# Side-chain changes in a minibinder against WD repeat-containing protein 8

Target, WD repeat-containing protein 8: MNFSESFKLSGLLCRFSPDGKYLASCVQYRLVVRDVKTLQILQLYTCLDQIQHIEWSADSLFILCAMYRRGLVQVWSLEQPEWHCKIDEGSAGLVASCWSPDGRHILNTTEFHVSWPSVAHPVLCV

Starting binder: GIRKIIREILEKILLEILIKNFKKLWKKFMENGENEKSRKKFVREIKKLLKIYRKIKKIIRKIF

In silico complex, binder last:
């Protein structure tokens, strides 16, 4: 591995679930969830753009993927892998996104706007 | 270069601090009953944090 390759690794994102059972990792637009004990891949999710931030919900059941440059947030479910939620804040982009403490909302901030949409339960297959 | 990488790391750390503070404010918002008064305070405090975040990010970009 050369020095150029080691600098590129700074874009890798990894997060353990709060319950310690799962490891979420992402490279570019792909999110991989593994079982911590076996390291086997449990789920693979594909986002619409490069993932810049990920966050587990407090109950370890949902994963938020933020694409700040494109102003997009996608949420995936471990229990219902066919379900997902997409929140598009538009071309102005996002500054930050995070889960509410109870996992019912996502706070989205832009340069001029603060909102906290609910993570709604229409089942959406992608 | 090295300066660009240091800038990216510092900006990532700054963002993580911002999000931690957002969650602290949100906990207080939830504890206060999520009424209109609490909602206005929550938004005001989030906007204050965003102002500070932008100032620090600007400083990071000047230095690195």
């Amino acid at each position: 591995m050369n020095f150029s390759e080691s600098f590129k690794l700074s874009g890798l994102l990894c997060r353990f679930s709060p319950d310690g059972k799962y490891l979420a990792s992402c490279v570019q637009y792909r999110l991989v969830v593994r079982d911590v004990k076996t390291l086997q891949i449990l789920q693979l999710y594909t986002c619409l753009d490069q993932i810049q931030h990920i966050e587990w919900s407090a109950d370890s059941l949902f994963i938020l993927c933020a694409m700040y440059r494109r102003g997009l947030v996608q949420v995936w479910s471990l229990e219902q892998p066919e379900w997902h939620c997409k929140i598009d804040e538009g071309s102005a982009g996002l500054v930050a996104s995070c889960w509410s403490p109870d996992g019912r909302h996502i706070l989205n901030t832009t340069e001029f706007h603060v909102s906290w949409p609910s993570v709604a339960h229409p089942v959406l297959c992608v | 270069g090295i300066r660009k990488i240091i800038r990216e790391i510092l900006e990532k750390i700054l963002l993580e601090i911002l999000i931690k503070n957002f969650k602290k404010l949100w906990k207080k918002f939830m504890e206060n009953g999520e009424n209109e008064k609490s909602r206005k305070k929550f938004v005001r405090e989030i906007k204050k944090l965003l102002k500070i975040y932008r100032k620090i990010k600007k400083i990071i970009r000047k230095i690195f």

All structures and binding effects described here were computed rather than measured.

(1) The first mutant carried W26R in helix 1 of the binder, where the tryptophan had lain against target S100, P101, H105, I106, L107 and W116. When this change was introduced, predicted binding declined sharply. No reliable binding mode emerged, probably because a flexible, charged side chain could not replace a broad ring on this partly nonpolar surface. The starting design remained the current lead.

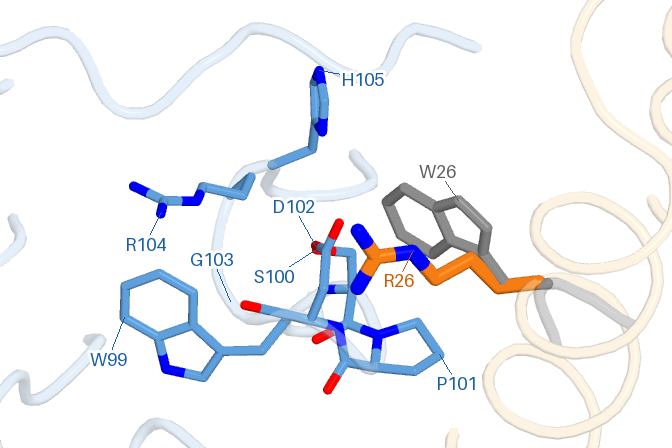
W26R, overlaid on the starting pose near target S100, P101 and H105, with the old side chain gray, the new one orange and target residues blue. Each close-up shows one of several predicted models, with close polar atoms joined by dashes; the text follows the consensus of the predictions, so the two can differ.

(2) R39K changed a helix 2 residue that rested on target W116. The modelled hold on the target was essentially unchanged, and the change was not kept. Lysine also lay against W116, suggesting that either long, positive side chain could cover the indole ring.

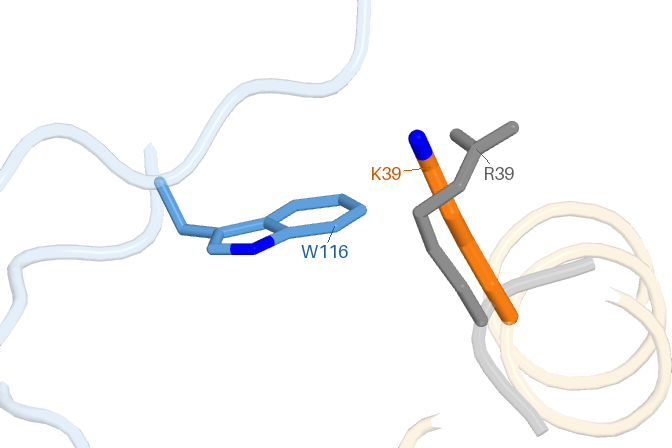
R39K beside target W116.

(3) L15V shortened a helix 1 side chain that touched target Y68 and A96. With this change, the binder was predicted to grip better, and the mutant became the current lead. Valine kept both contacts, but the pose shifted. Binder I19 reached target A96, binder V43 reached target V114, and binder R54 hydrogen-bonded to the backbone of target E111, while contacts with target I106, W116 and P101 were lost by binder W26, F29 and M30, respectively. The smaller residue may have let the helices settle more favorably.

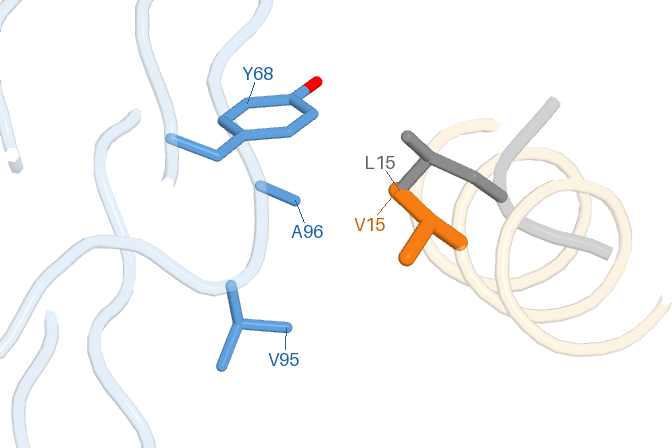
L15V with target Y68, V95 and A96.

(4) F22H, W26H and L50S were made together. Binder F22 and L50 had both touched target T109, and W26 had covered the patch around target P101 and L107. As a result, much of the predicted affinity was lost, and the mutant was discarded. It could not be placed on the target with confidence. Three hydrophobic residues had become smaller and more polar, which probably undermined the interface core, although their effects could not be separated.

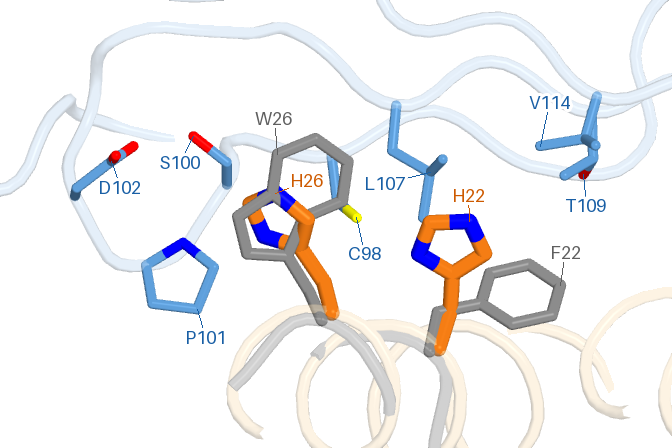
W26H and F22H, overlaid on the earlier pose near target P101, L107 and T109.

(5) The next mutant combined F22L in helix 1 with F42L and Y53R in helix 2, replacing aromatic residues that touched target T109, W116 and V95, respectively. Predicted binding improved, and all three changes passed into the current lead. Each new residue kept its predecessor's partner. Binder L50 gained contacts with target F112 and H113, while binder V43 left target V114. Removing bulky rings may have let helix 2 fit more closely against this target loop, but no single change could be credited.

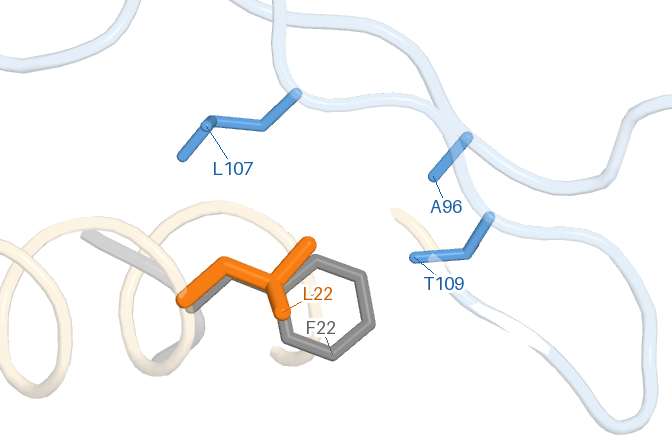
F22L with target A96, L107 and T109.

(6) L22R, R39M and L50M altered residues that contacted target T109, W116 and the T109/E111/F112/H113 cluster, respectively. The modelled hold loosened greatly, and the lead stood. No dependable pose was obtained. Burying an arginine at position 22 was a plausible cause, though either methionine could have contributed.

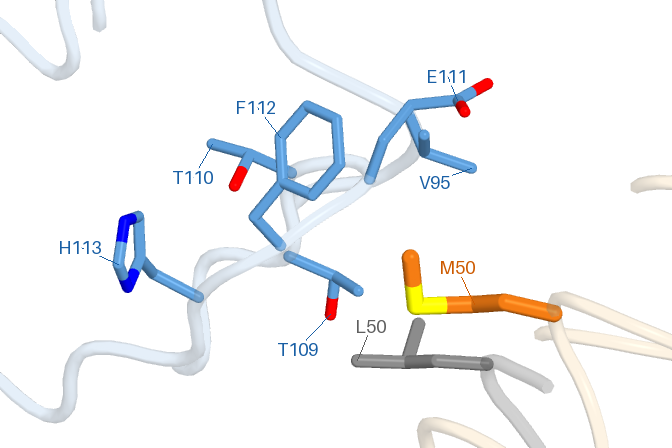
L50M with target V95 and T109 to H113.

(7) V15I, L18H and M30E all lay in helix 1. Binder V15 had touched target A96, L18 had only grazed target V95, A96 and T109, and M30 had rested on target D102. This binder was predicted to grip worse and was not retained. I15 touched target Y68 instead of A96, and H18 formed a hydrogen bond with target T109, but E30 placed a negative charge beside target D102. Binder L50 lost target T109 and E111, and binder K57 lost its salt bridge to E111. Repulsion and these losses may have outweighed the new bond.

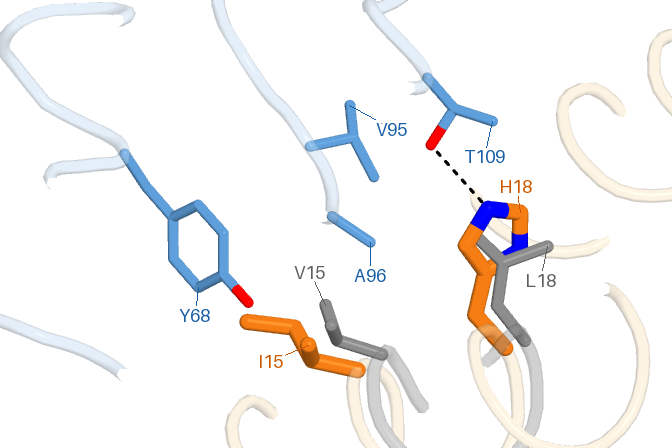
V15I and L18H with target Y68, V95, A96 and T109.

(8) L22E, L50Y and K57L replaced the two leucines on target T109 and the helix 2 lysine paired with target E111. Predicted affinity fell steeply, so none was adopted. The model found no convincing complex. A carboxylate in the core, a bulkier residue at position 50 and the missing salt bridge were all possible causes.

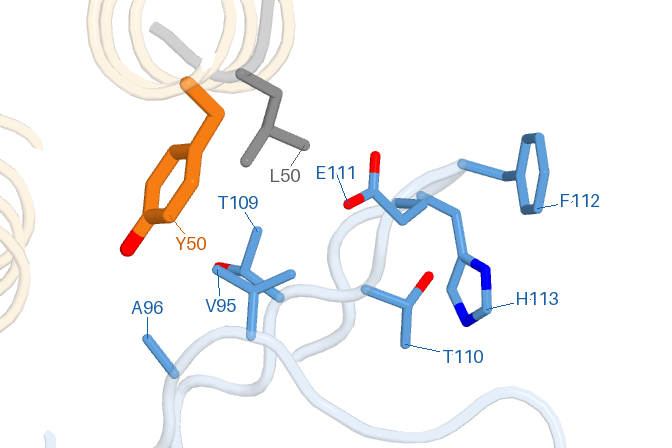
L50Y with target V95, A96 and T109 to H113.

(9) V15I was next combined with K23S and R39W. Binder V15 had touched target A96 and R39 had touched target W116, while K23 in helix 1 had formed a salt bridge with target E55 and lain along C98 and P101. When these changes entered the lead, computed binding declined markedly, and they were dropped. The pose was left uncertain. Serine has neither the charge nor the reach of lysine, which may have mattered, but the two enlarged residues could also have interfered.

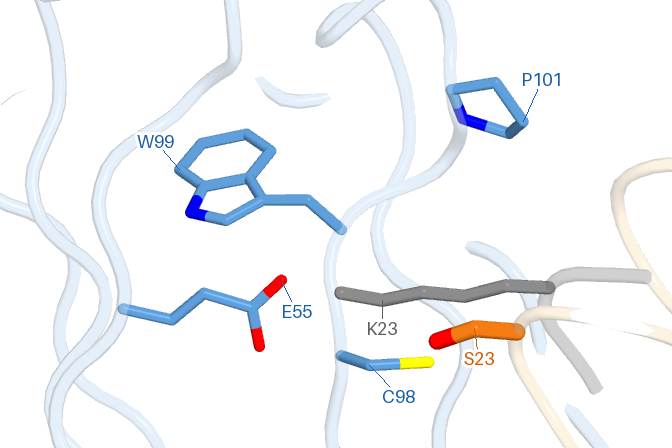
K23S with target E55, C98, W99 and P101.

(10) W26L replaced the tryptophan covering target S100, P101, H105, L107 and W116. The predicted hold became far looser, and the lead was kept. No trustworthy pose remained. Hydrophobicity alone appeared insufficient here, presumably because leucine was too small to span the patch.

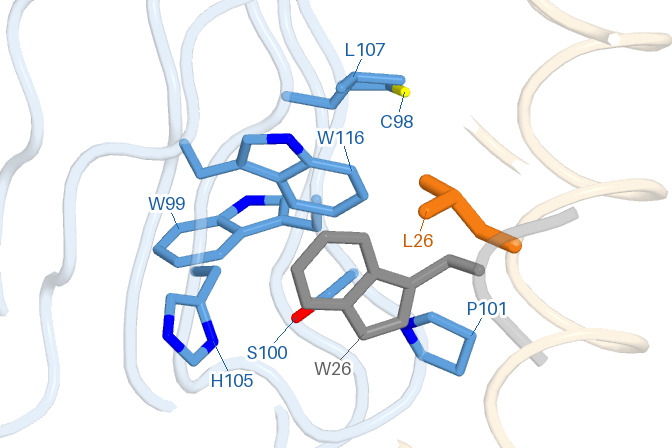
W26L with target S100, P101, H105, L107 and W116.

(11) V15L and R53Y restored the starting residues at positions touching target A96 and V95, and W26F was added at the patch around target P101. The binder was predicted to grip far worse, and the mutant was set aside. L15 touched target Y68 and A96, Y53 stayed on target V95, and F26 kept the tryptophan's partners except target H105. Binder I19 lost target A96 and binder K23 and K27 lost target P101, although binder M30 and V43 gained target P101 and V114, respectively. The reversions may have undone the earlier improvement in fit.

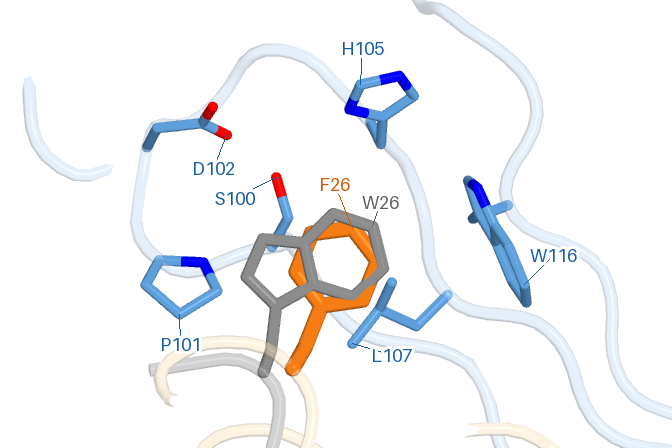
W26F with target S100, P101, H105, L107 and W116.

(12) W26F was then made alone, at the same five-residue target patch. Predicted affinity was neither appreciably gained nor lost, and the lead retained tryptophan. F26 again kept all partners but target H105. Binder M30 replaced K23 and K27 on target P101, and binder R53 paired with target E111. A large nonpolar ring thus seemed sufficient, and the loss in mutant 11 probably arose from one or both reversions, alone or in concert with W26F.

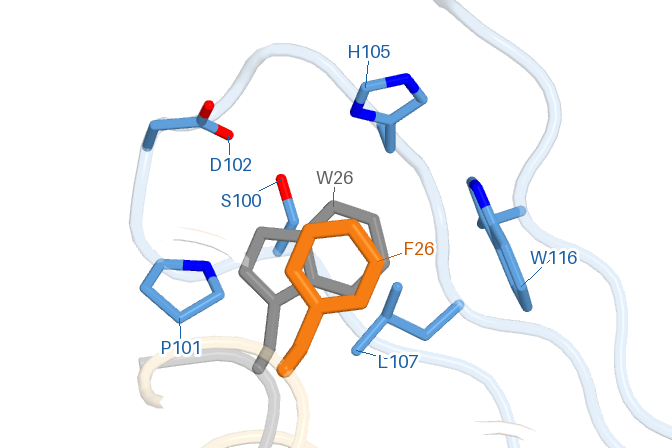
W26F as a single change, with target S100, P101, H105, L107 and W116.

(13) K23R, V43T and K57A changed the two lysines paired with target E55 and E111 and a helix 2 valine on target W116. When they were introduced, predicted binding declined, and they were not carried forward. R23 preserved the lysine's contacts and added a hydrogen bond to the backbone of target W99. However, T43 only brushed target V114 and W116, A57 made no lasting contact, and binder M30 left target D102. The helix 2 losses were the likelier cause, even though binder R53 picked up the salt bridge to target E111.

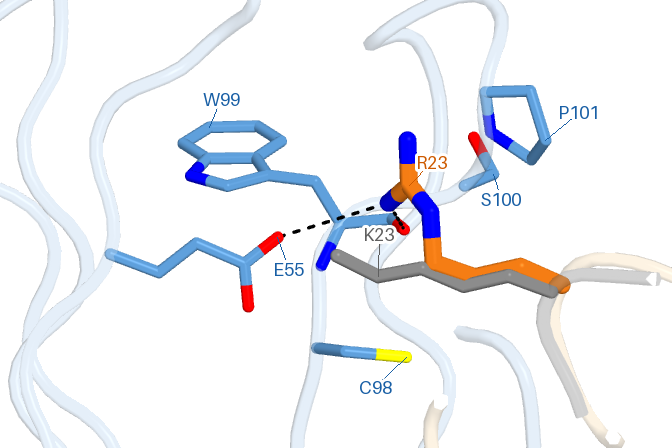
K23R with target E55 and C98 to P101.

(14) L50Y was made singly, at the leucine lying against target T109, E111, F112 and H113. The modelled hold loosened considerably, and the lead stood. Tyrosine hydrogen-bonded to the backbone of target T110 and H113 and touched E111 to V114, and binder R53 paired with target E111. However, binder L22 moved from target T109 to L107 and V114, binder V15 lost target A96, and binder K23 lost target P101. The larger ring probably disturbed the seating of helix 1, at a cost its hydrogen bonds did not repay. This change might also have sufficed to impair mutant 8.

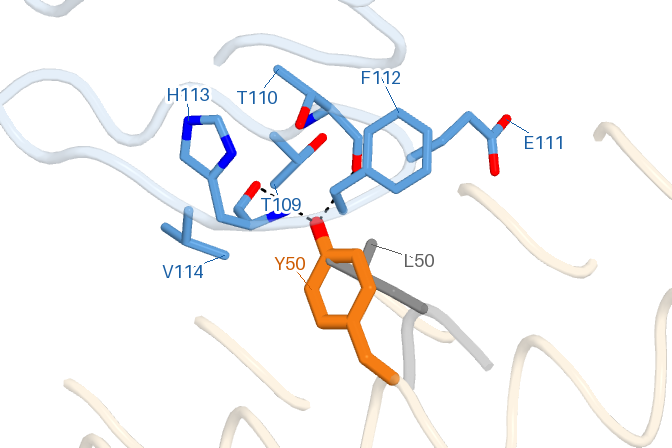
L50Y with target T109 to V114.

(15) E34K reversed the charge of a residue in the binder's loop, which had formed a salt bridge with target R104 while lying near the like-charged D102. The binder was predicted to grip about as well as before, and the change was not taken up. K34 paired with target D102 instead, and binder R53 paired with target E111. With both charges on offer from the target, the loop had apparently just exchanged partners.

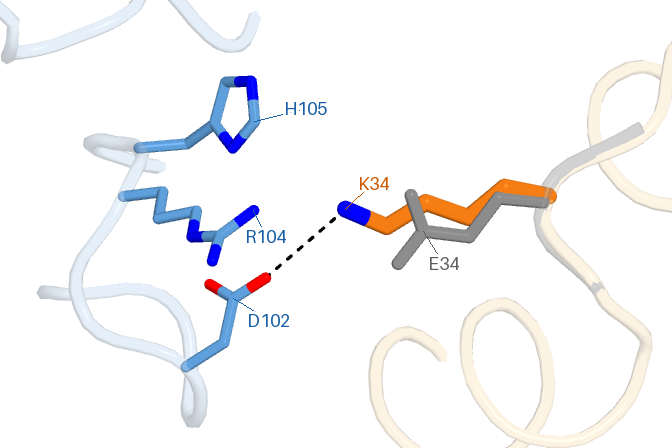
E34K with target D102, R104 and H105.

(16) V15I, L22F and R39Y altered the residues on target A96, T109 and W116, respectively. As a result, predicted affinity dropped substantially, and the mutant was rejected. I15 only skimmed target V95 and A96, F22 touched target L107 instead of T109, and Y39 stayed on target W116. Binder R53 paired with target E111, but binder L42 and V43 both lost target W116, and binder K23 lost target P101. Added bulk may have lifted neighboring residues away, though no one change was isolated.

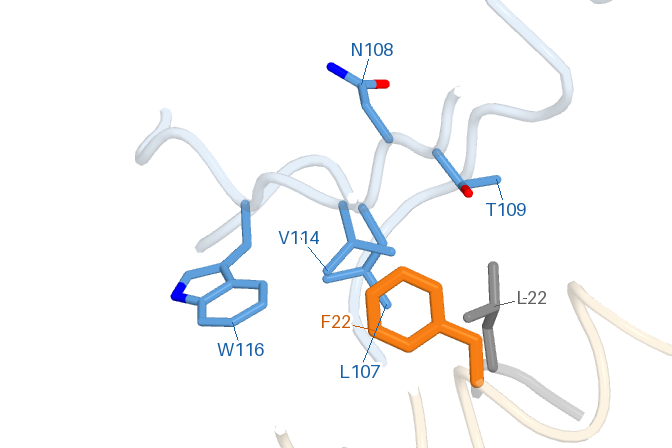
L22F with target L107, T109, V114 and W116.

The best design was mutant 5, carrying L15V, F22L, F42L and Y53R. Its interface was modelled with confidence, and it was predicted to bind far better than the starting design.

Final binder: GIRKIIREILEKILVEILIKNLKKLWKKFMENGENEKSRKKLVREIKKLLKIRRKIKKIIRKIF

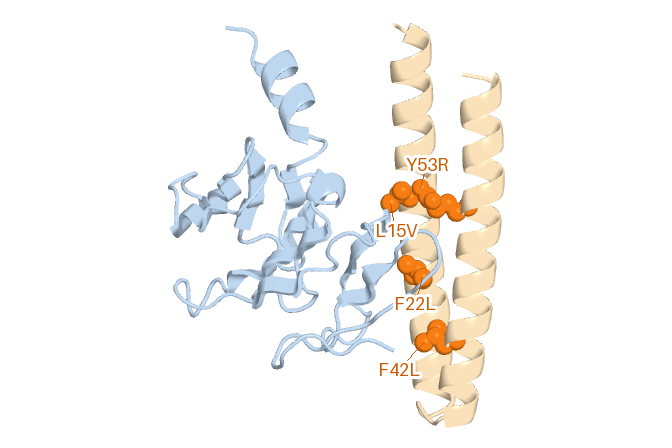
The final complex, with the target pale blue, the binder pale orange and side chains that differ from the start as orange spheres.

The predictions favored a large nonpolar ring, tryptophan or phenylalanine, at binder position 26 over target P101, L107 and W116. Elsewhere they favored compact aliphatic residues: binder V15 and I19 on target A96, L22 and L50 around target T109, L42 and V43 on target W116, and I46 on target V114. Long, positive side chains accompanied this core, with arginine or lysine at binder position 39 on target W116, binder K23 paired with target E55, and binder R53, R54 and K57 near target V95 and E111, although only position 39 was tested singly. Binder position 34 accepted either charge.

The clearest changes to avoid were arginine or leucine at binder position 26 and tyrosine at 50. Polar or charged residues at 22, isoleucine at 15, an acid at 30, aromatics at 39 and removal of the charge at 23 or 57 were disfavored only in combination with other changes. Overall, the predictions favored well-fitted nonpolar packing over extra hydrogen bonds that came at its expense.